# Side-chain replacements in a nanobody against cytochrome c

A cysteine from the heme-attachment motif of a bacterial cytochrome c sits among the loops that this nanobody is modelled to cover.

Target sequence: MDRGVIIYEDFCMNCHLVDGEGVENVIPPLALSDFLMKNREESLKVVKFGQSGKIVVNGKTYNGTMTAMGLTGQEIADVMNYITNSFGNSNAIKFTEQEVLKIEK

Starting nanobody sequence: QLQLVESGGGLVQAGGSLRLSCTASGRSLLMGWFRQGPGKEREFVALIAVIGGTTYYADSVKGRFTISRDNAKNTLYLQMNSLKSEDTAVYYCAAIAKDRETVKAAYYWGKGTRVTVSS

In silico complex, binder last:
Amino acid sequence: MDRGVIIYEDFCMNCHLVDGEGVENVIPPLALSDFLMKNREESLKVVKFGQSGKIVVNGKTYNGTMTAMGLTGQEIADVMNYITNSFGNSNAIKFTEQEVLKIEK
Amino acid sequence: QLQLVESGGGLVQAGGSLRLSCTASGRSLLMGWFRQGPGKEREFVALIAVIGGTTYYADSVKGRFTISRDNAKNTLYLQMNSLKSEDTAVYYCAAIAKDRETVKAAYYWGKGTRVTVSS
Repeated sequence: MDRGVIIYEDFCMNCHLVDGEGVENVIPPLALSDFLMKNREESLKVVKFGQSGKIVVNGKTYNGTMTAMGLTGQEIADVMNYITNSFGNSNAIKFTEQEVLKIEK
Repeated sequence: QLQLVESGGGLVQAGGSLRLSCTASGRSLLMGWFRQGPGKEREFVALIAVIGGTTYYADSVKGRFTISRDNAKNTLYLQMNSLKSEDTAVYYCAAIAKDRETVKAAYYWGKGTRVTVSS
């Protein structure tokens, strides 16, 4: 939690904002995000490798680019544990560094 | 209070180019441009993250407009190329920053600069 919060503030909050709300129709929310909570592996890929192209989040289409942040495997695990258990989200299955390191493009 | 001052608007012929500037008095998380055409609602044009520099564009302007920022001058730019009559609007500089009192994101707006594209 504390490590994940610091990583969120340093690398994610600039775009997804304080409460993970994003920017309507521009930057997808993390708060109560069906994409985030239902697509564990794909969500890890987004953070590890970045994302471009169309995605659908809570029934709305987003078509932007999120560049990879250069985070380590442990930092990705930490921030994923934070965001999947913040902003109204709840996740019982902890992310680990080993899981992140196994993710391939 | 975050202050935003736009400049660079004017009259330009279709197919032409124009560069808008916006100087900010303080720090923000995101900066961008919105516009409001005659009889239309304000619409998103472009947005840039202050740290990291990630950019977002409305589909209607992709490939024609480029958003950029000069960190040293705390100045936001919008380079508008291949202008069309539908680009006629008042262009508003926007910033999204953490509100000091609420610690929530708050939107701040400039007064706007008018762009008119004629044939």

That cysteine is Cys15, and the target's site also includes nonpolar Leu17, Val18, Val23, Val26 and Ile27, along with acidic Asp19 and Glu21. Numbering runs sequentially along each chain, without an antibody scheme. All structures and binding effects described here are computed, and none is an experimental measurement.

Each variant is made from the best design so far, called the reference, and compared with it. Replacements are always in the binder.

## Alanine 105 to leucine

Binder Ala105 rests against target Leu17. What does a larger nonpolar side chain do here?

Prediction: A large loss. The variant has no reliable placement on the target. Leucine's forked end may fit poorly where a methyl group sat.

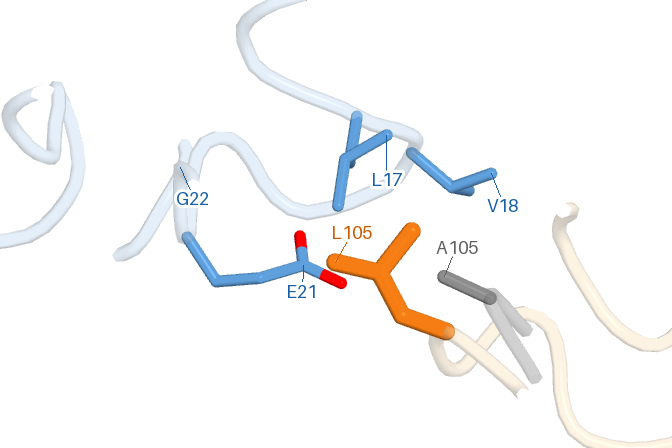
Alanine 105 to leucine, overlaid on the reference pose, with the old side chain gray, the new one orange and target Leu17, Val18, Glu21 and Gly22 blue. Here and below, any dashes link polar atoms that lie close in one sampled model; the discussion ignores those that don't recur across predictions.

## Lysine 104 to valine

Binder Lys104 lies against target Asp19 and forms a salt bridge with it. How does valine compare?

Prediction: The replacement is expected to hurt binding, and the pose becomes uncertain. Short, uncharged valine cannot pair with a carboxylate, which probably accounts for the loss.

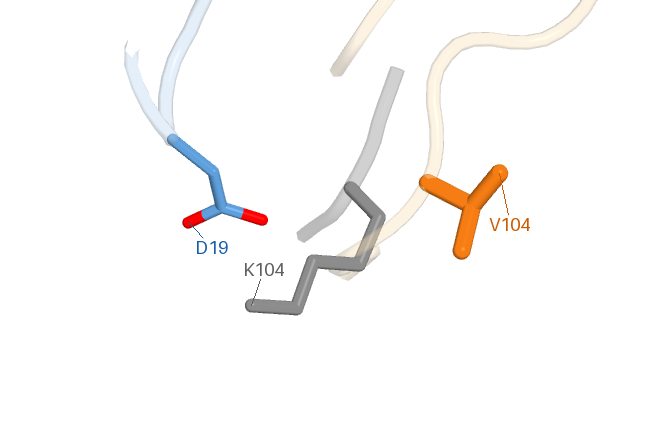
Lysine 104 to valine, beside target Asp19.

## Leucine 30 to asparagine and valine 103 to threonine

Binder Leu30 contacts target Asn14, Cys15 and Ile27, while binder Val103 only grazes target Val18. What happens when both become polar?

Prediction: This variant scores far below the reference, with no dependable pose. Losing leucine's nonpolar packing is a plausible cause, but the two effects cannot be separated.

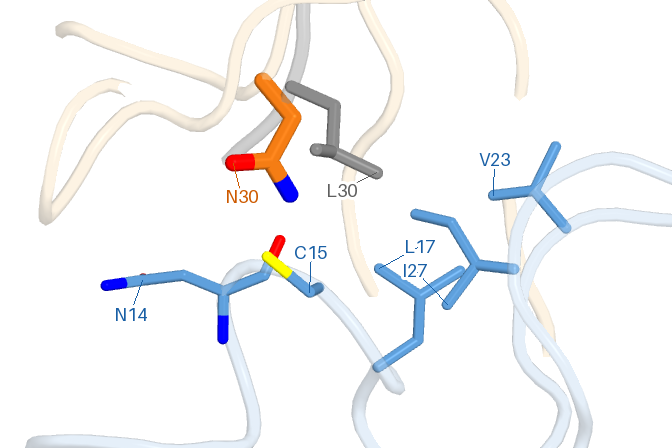
Leucine 30 to asparagine, overlaid on the reference pose, with target Asn14, Cys15, Leu17, Val23 and Ile27.

## Leucine 29 to tyrosine and leucine 30 to phenylalanine

Binder Leu29 meets target Asn14 and Leu17, and its neighbour Leu30 meets target Asn14, Cys15 and Ile27. How do two aromatic rings fare?

Prediction: The pair is predicted to diminish binding. No clear arrangement of the complex emerges. The rings may crowd this loop, though neither can be blamed individually.

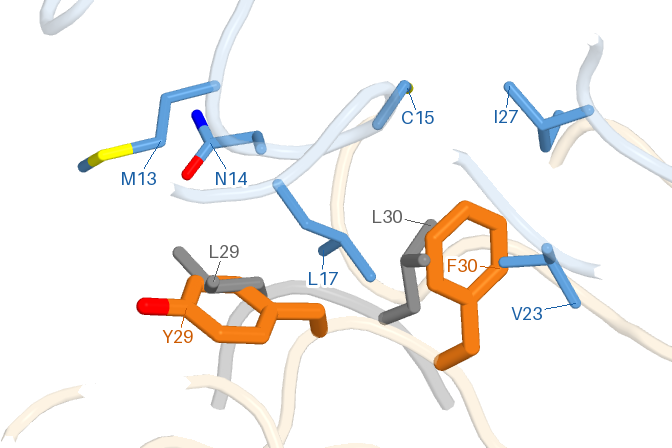
Leucine 29 to tyrosine and leucine 30 to phenylalanine, near target Met13, Asn14, Cys15, Leu17 and Ile27.

## Leucine 30 to methionine and threonine 54 to isoleucine

Binder Leu30 sits against target Asn14, Cys15 and Ile27, and binder Thr54 brushes target Thr65. What follows from these two nonpolar replacements?

Prediction: The variant scores below the reference. Met30 keeps leucine's partners, while Ile54 only skims target Thr65, Thr67 and Met69. These contacts do not explain the loss.

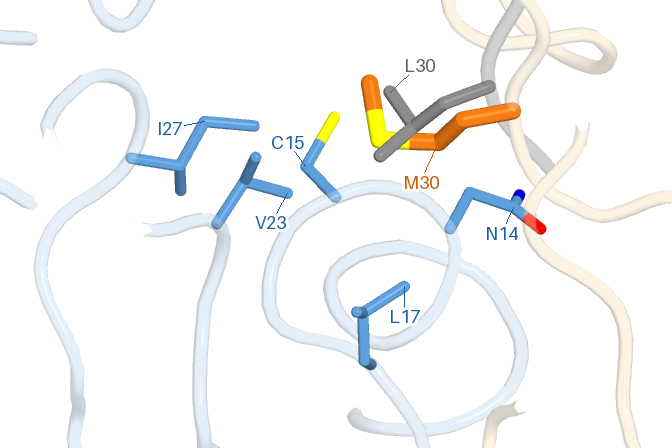
Leucine 30 to methionine, with target Asn14, Cys15, Leu17, Val23 and Ile27.

## Leucine 29 to phenylalanine

Binder Leu29 leans on target Asn14 and Leu17. What does a ring do at this position alone?

Prediction: A gain, and this variant becomes the reference. Phe29 keeps both partners and also reaches target Met13 and Val18. Its broad ring probably covers this largely nonpolar stretch more fully than leucine can.

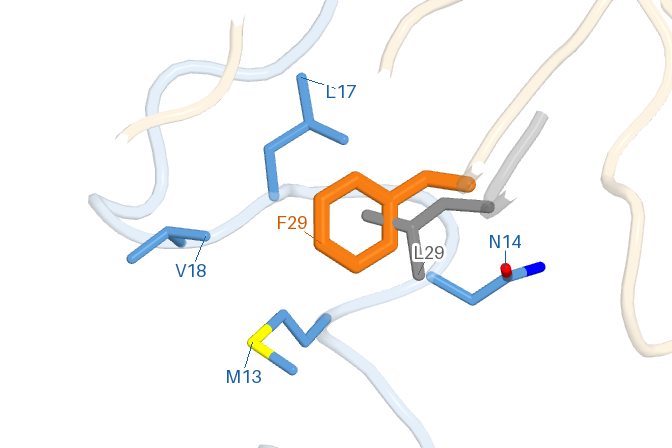
Leucine 29 to phenylalanine, with target Met13, Asn14, Leu17 and Val18.

## Alanine 49 to threonine

Binder Ala49 makes only marginal contact with target Cys15. Does a branched side chain with a hydroxyl change anything?

Prediction: Threonine is predicted to be damaging. Its contact with target Cys15 stays marginal. Elsewhere, binder Leu47 picks up target Val26 while binder Leu30 loses target Ile27, suggesting that the added bulk disturbs nearby packing.

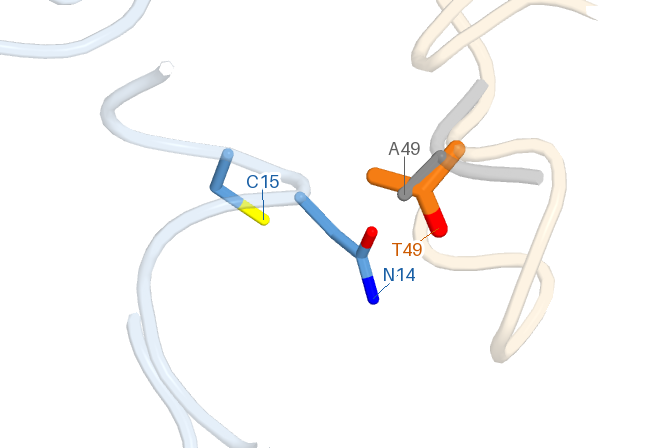
Alanine 49 to threonine, near target Asn14 and Cys15.

## Tyrosine 107 to methionine

Binder Tyr107 just reaches target Val23. What comes of exchanging its ring for a flexible chain?

Prediction: A large loss, with no trustworthy pose. So faint a contact does not explain the result. The ring may instead support the binder's own loop.

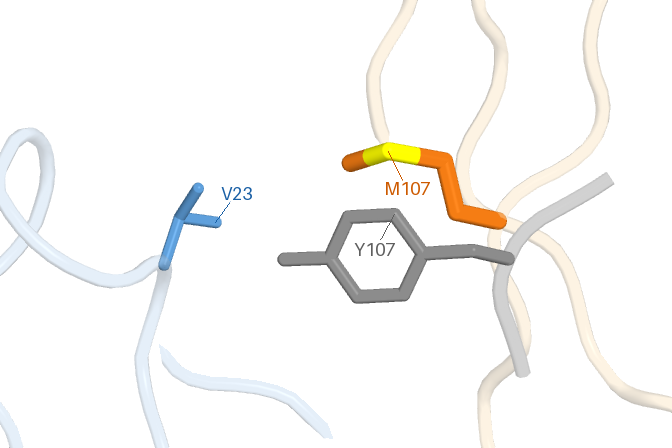
Tyrosine 107 to methionine, near target Val23.

## Leucine 47 to methionine

Binder Leu47, in the nanobody framework, presses against target Val23. How does an unbranched side chain of similar size compare?

Prediction: Methionine scores below leucine. It still meets target Val23, so the contacts offer no explanation, although a more flexible chain may cost more to hold in place.

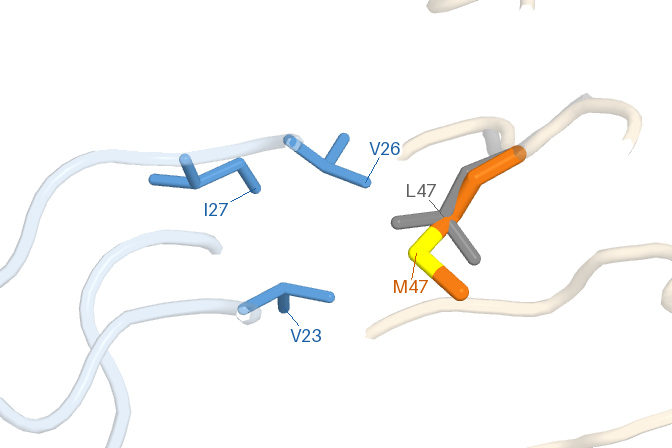
Leucine 47 to methionine, with target Val23, Val26 and Ile27.

## Glycine 52 to leucine and valine 103 to glycine

Binder Gly52 has no consistent target partner, and binder Val103 lightly touches target Val18. What results from adding one side chain and removing another?

Prediction: Together they are predicted to boost binding, and both enter the reference. Leu52 settles against target Met69, while Gly103 stays at the fringe of target Val18. The new nonpolar contact is a plausible reason, but neither replacement is tested alone.

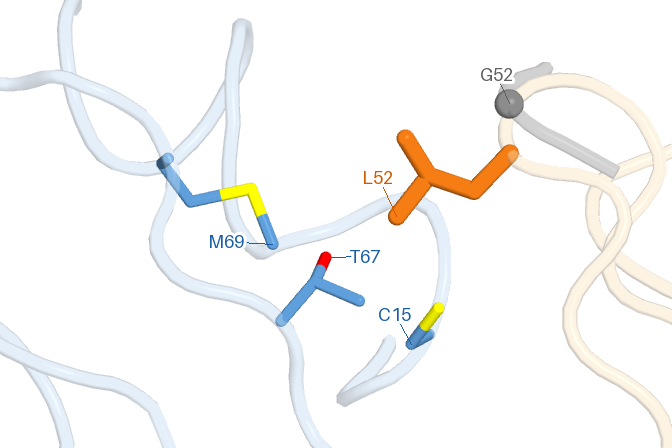
Glycine 52 to leucine, with target Cys15, Thr67 and Met69.

## Phenylalanine 29 to serine

Binder Phe29 spans target Met13, Asn14, Leu17 and Val18. How does a small polar residue fare there?

Prediction: Serine is expected to hurt. It retains only target Asn14, and although binder Leu30 gains contact with target Cys15, that apparently cannot make up for the uncovered nonpolar surface.

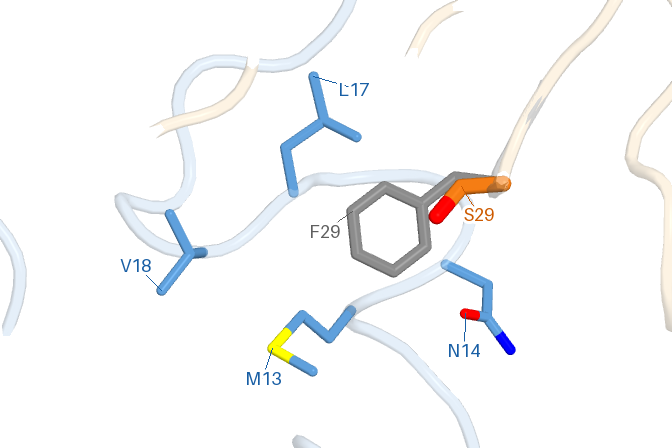
Phenylalanine 29 to serine, with target Met13, Asn14, Leu17 and Val18.

## Phenylalanine 29 to threonine

The reference still has Phe29 across target Met13, Asn14, Leu17 and Val18. What about threonine, one methyl group larger than serine?

Prediction: It scores far below the reference. Thr29 likewise keeps only target Asn14, again pointing to lost nonpolar coverage. The contacts do not show why the loss exceeds serine's.

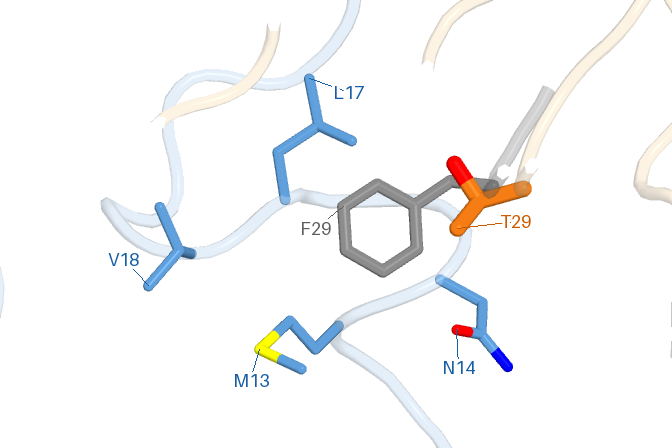
Phenylalanine 29 to threonine, with target Met13, Asn14, Leu17 and Val18.

## Isoleucine 96 to leucine

In the reference, binder Ile96 touches target Leu17 and Val23. Does moving the side chain's branch point matter?

Prediction: The replacement is predicted to be severely damaging, and the binder cannot be placed with confidence. Because the two residues are isomers, shape probably matters here beyond nonpolar character.

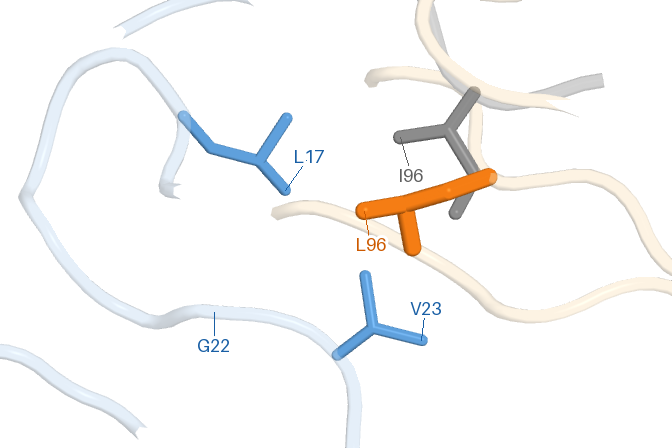
Isoleucine 96 to leucine, with target Leu17, Gly22 and Val23.

## Alanine 105 to threonine

Binder Ala105 contacts target Leu17. What do an added methyl and hydroxyl do?

Prediction: Threonine is expected to help, and it joins the reference. Thr105 stays against target Leu17 and forms hydrogen bonds with the target's Val18 backbone and Glu21. Binder Lys98 gains packing against target Val18, while binder Lys104 loses packing against target Asp19 but keeps the salt bridge. The likely benefit is polar bonding from a compact side chain.

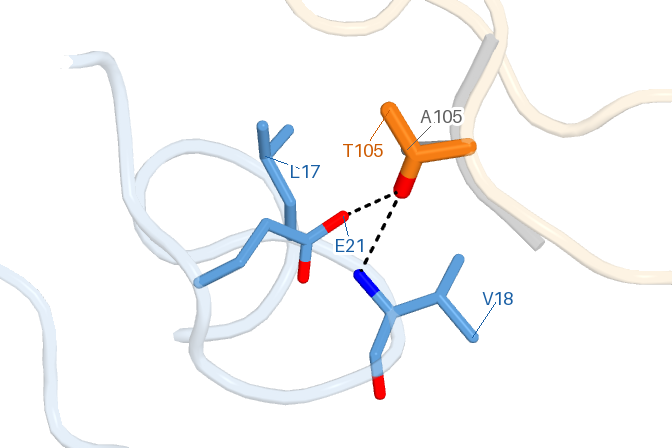
Alanine 105 to threonine, with target Leu17, Val18 and Glu21.

## Alanine 49 to tyrosine and threonine 105 to asparagine

Binder Ala49 grazes target Cys15. Binder Thr105 touches target Leu17 and bonds to the target's Val18 backbone and Glu21. How do a ring and an amide fare together?

Prediction: A large loss, leaving the pose unresolved. Tyrosine may be too bulky, or asparagine may miss threonine's hydrogen bonds, and the variant cannot distinguish these causes.

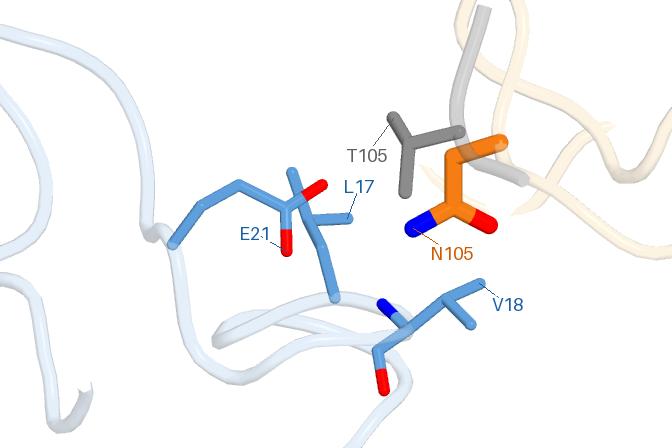
Threonine 105 to asparagine, overlaid on the reference pose, with target Leu17, Val18 and Glu21.

## Isoleucine 51 to threonine

Binder Ile51 now makes only glancing contact with target Asn14. What does a smaller, more polar residue do?

Prediction: The replacement is predicted to be tolerated, scoring about level with the reference, which keeps Ile51. Thr51 touches target Asn14 just as lightly, so this side chain probably contributes little.

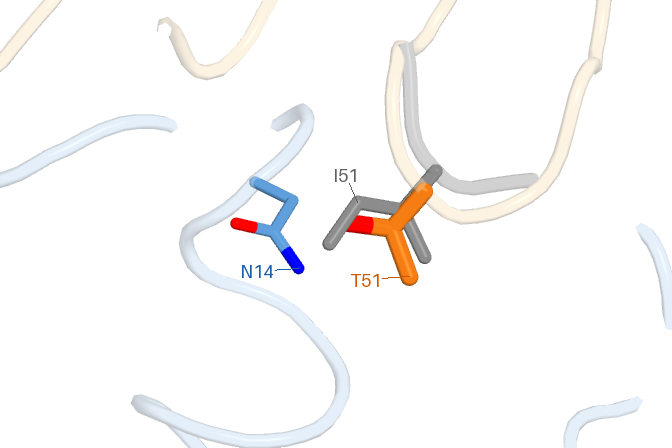
Isoleucine 51 to threonine, near target Asn14.

## Threonine 105 to histidine

Binder Thr105 combines packing against target Leu17 with hydrogen bonds to the target's Val18 backbone and Glu21. How does a polar ring compare?

Prediction: Histidine is predicted to diminish binding. It contacts target Met13, Leu17 and Val18 and keeps the backbone bond, but loses the bond to target Glu21. Binder Phe29 gives up those same nonpolar partners, suggesting that the rings compete for one surface. Added contacts from binder Leu30, Ile96 and Lys104 to target Cys15, Val23 and Asp19, respectively, apparently do not compensate.

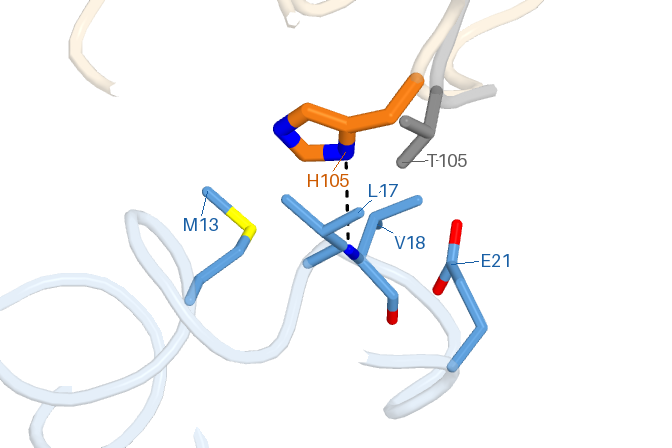
Threonine 105 to histidine, with target Met13, Leu17, Val18 and Glu21.

## What this target wants from a binder

The best design carries leucine 29 to phenylalanine, glycine 52 to leucine, valine 103 to glycine and alanine 105 to threonine. It scores far above the start, and its interface is modelled with confidence.

Final sequence: QLQLVESGGGLVQAGGSLRLSCTASGRSFLMGWFRQGPGKEREFVALIAVILGTTYYADSVKGRFTISRDNAKNTLYLQMNSLKSEDTAVYYCAAIAKDRETGKTAYYWGKGTRVTVSS

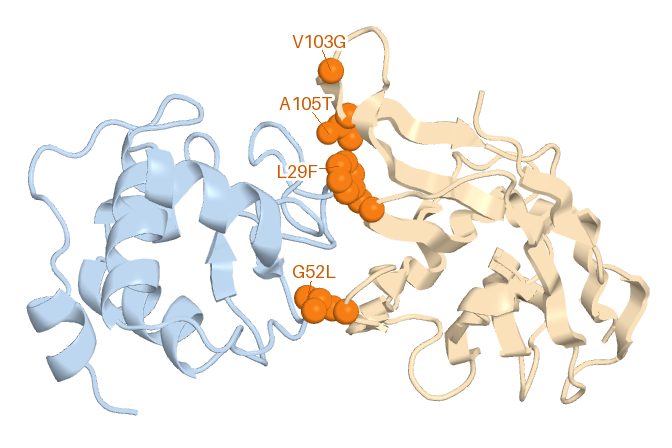
The final complex, with the target pale blue, the binder pale orange and side chains that differ from the start as orange spheres.

The predictions favor nonpolar coverage around target Leu17, with phenylalanine at binder position 29 and isoleucine at 96. Beside that patch, they favor a compact hydrogen-bonding threonine at 105 and a positive lysine at 104, opposite target Asp19.

Binder Leu30, Phe44, Leu47 and Tyr56 cover target Val23, Val26 and Ile27, although positions 44 and 56 are untested. Binder Leu52 extends the interface to target Met69 and is favored together with binder Gly103.

In the binder, the predictions argue against small polar residues at 29, leucine or histidine at 105, and enlarging Ala49. They also favor keeping Leu47, Ile96 and Tyr107, where a replacement proves costly even though it looks conservative or the original contact is slight.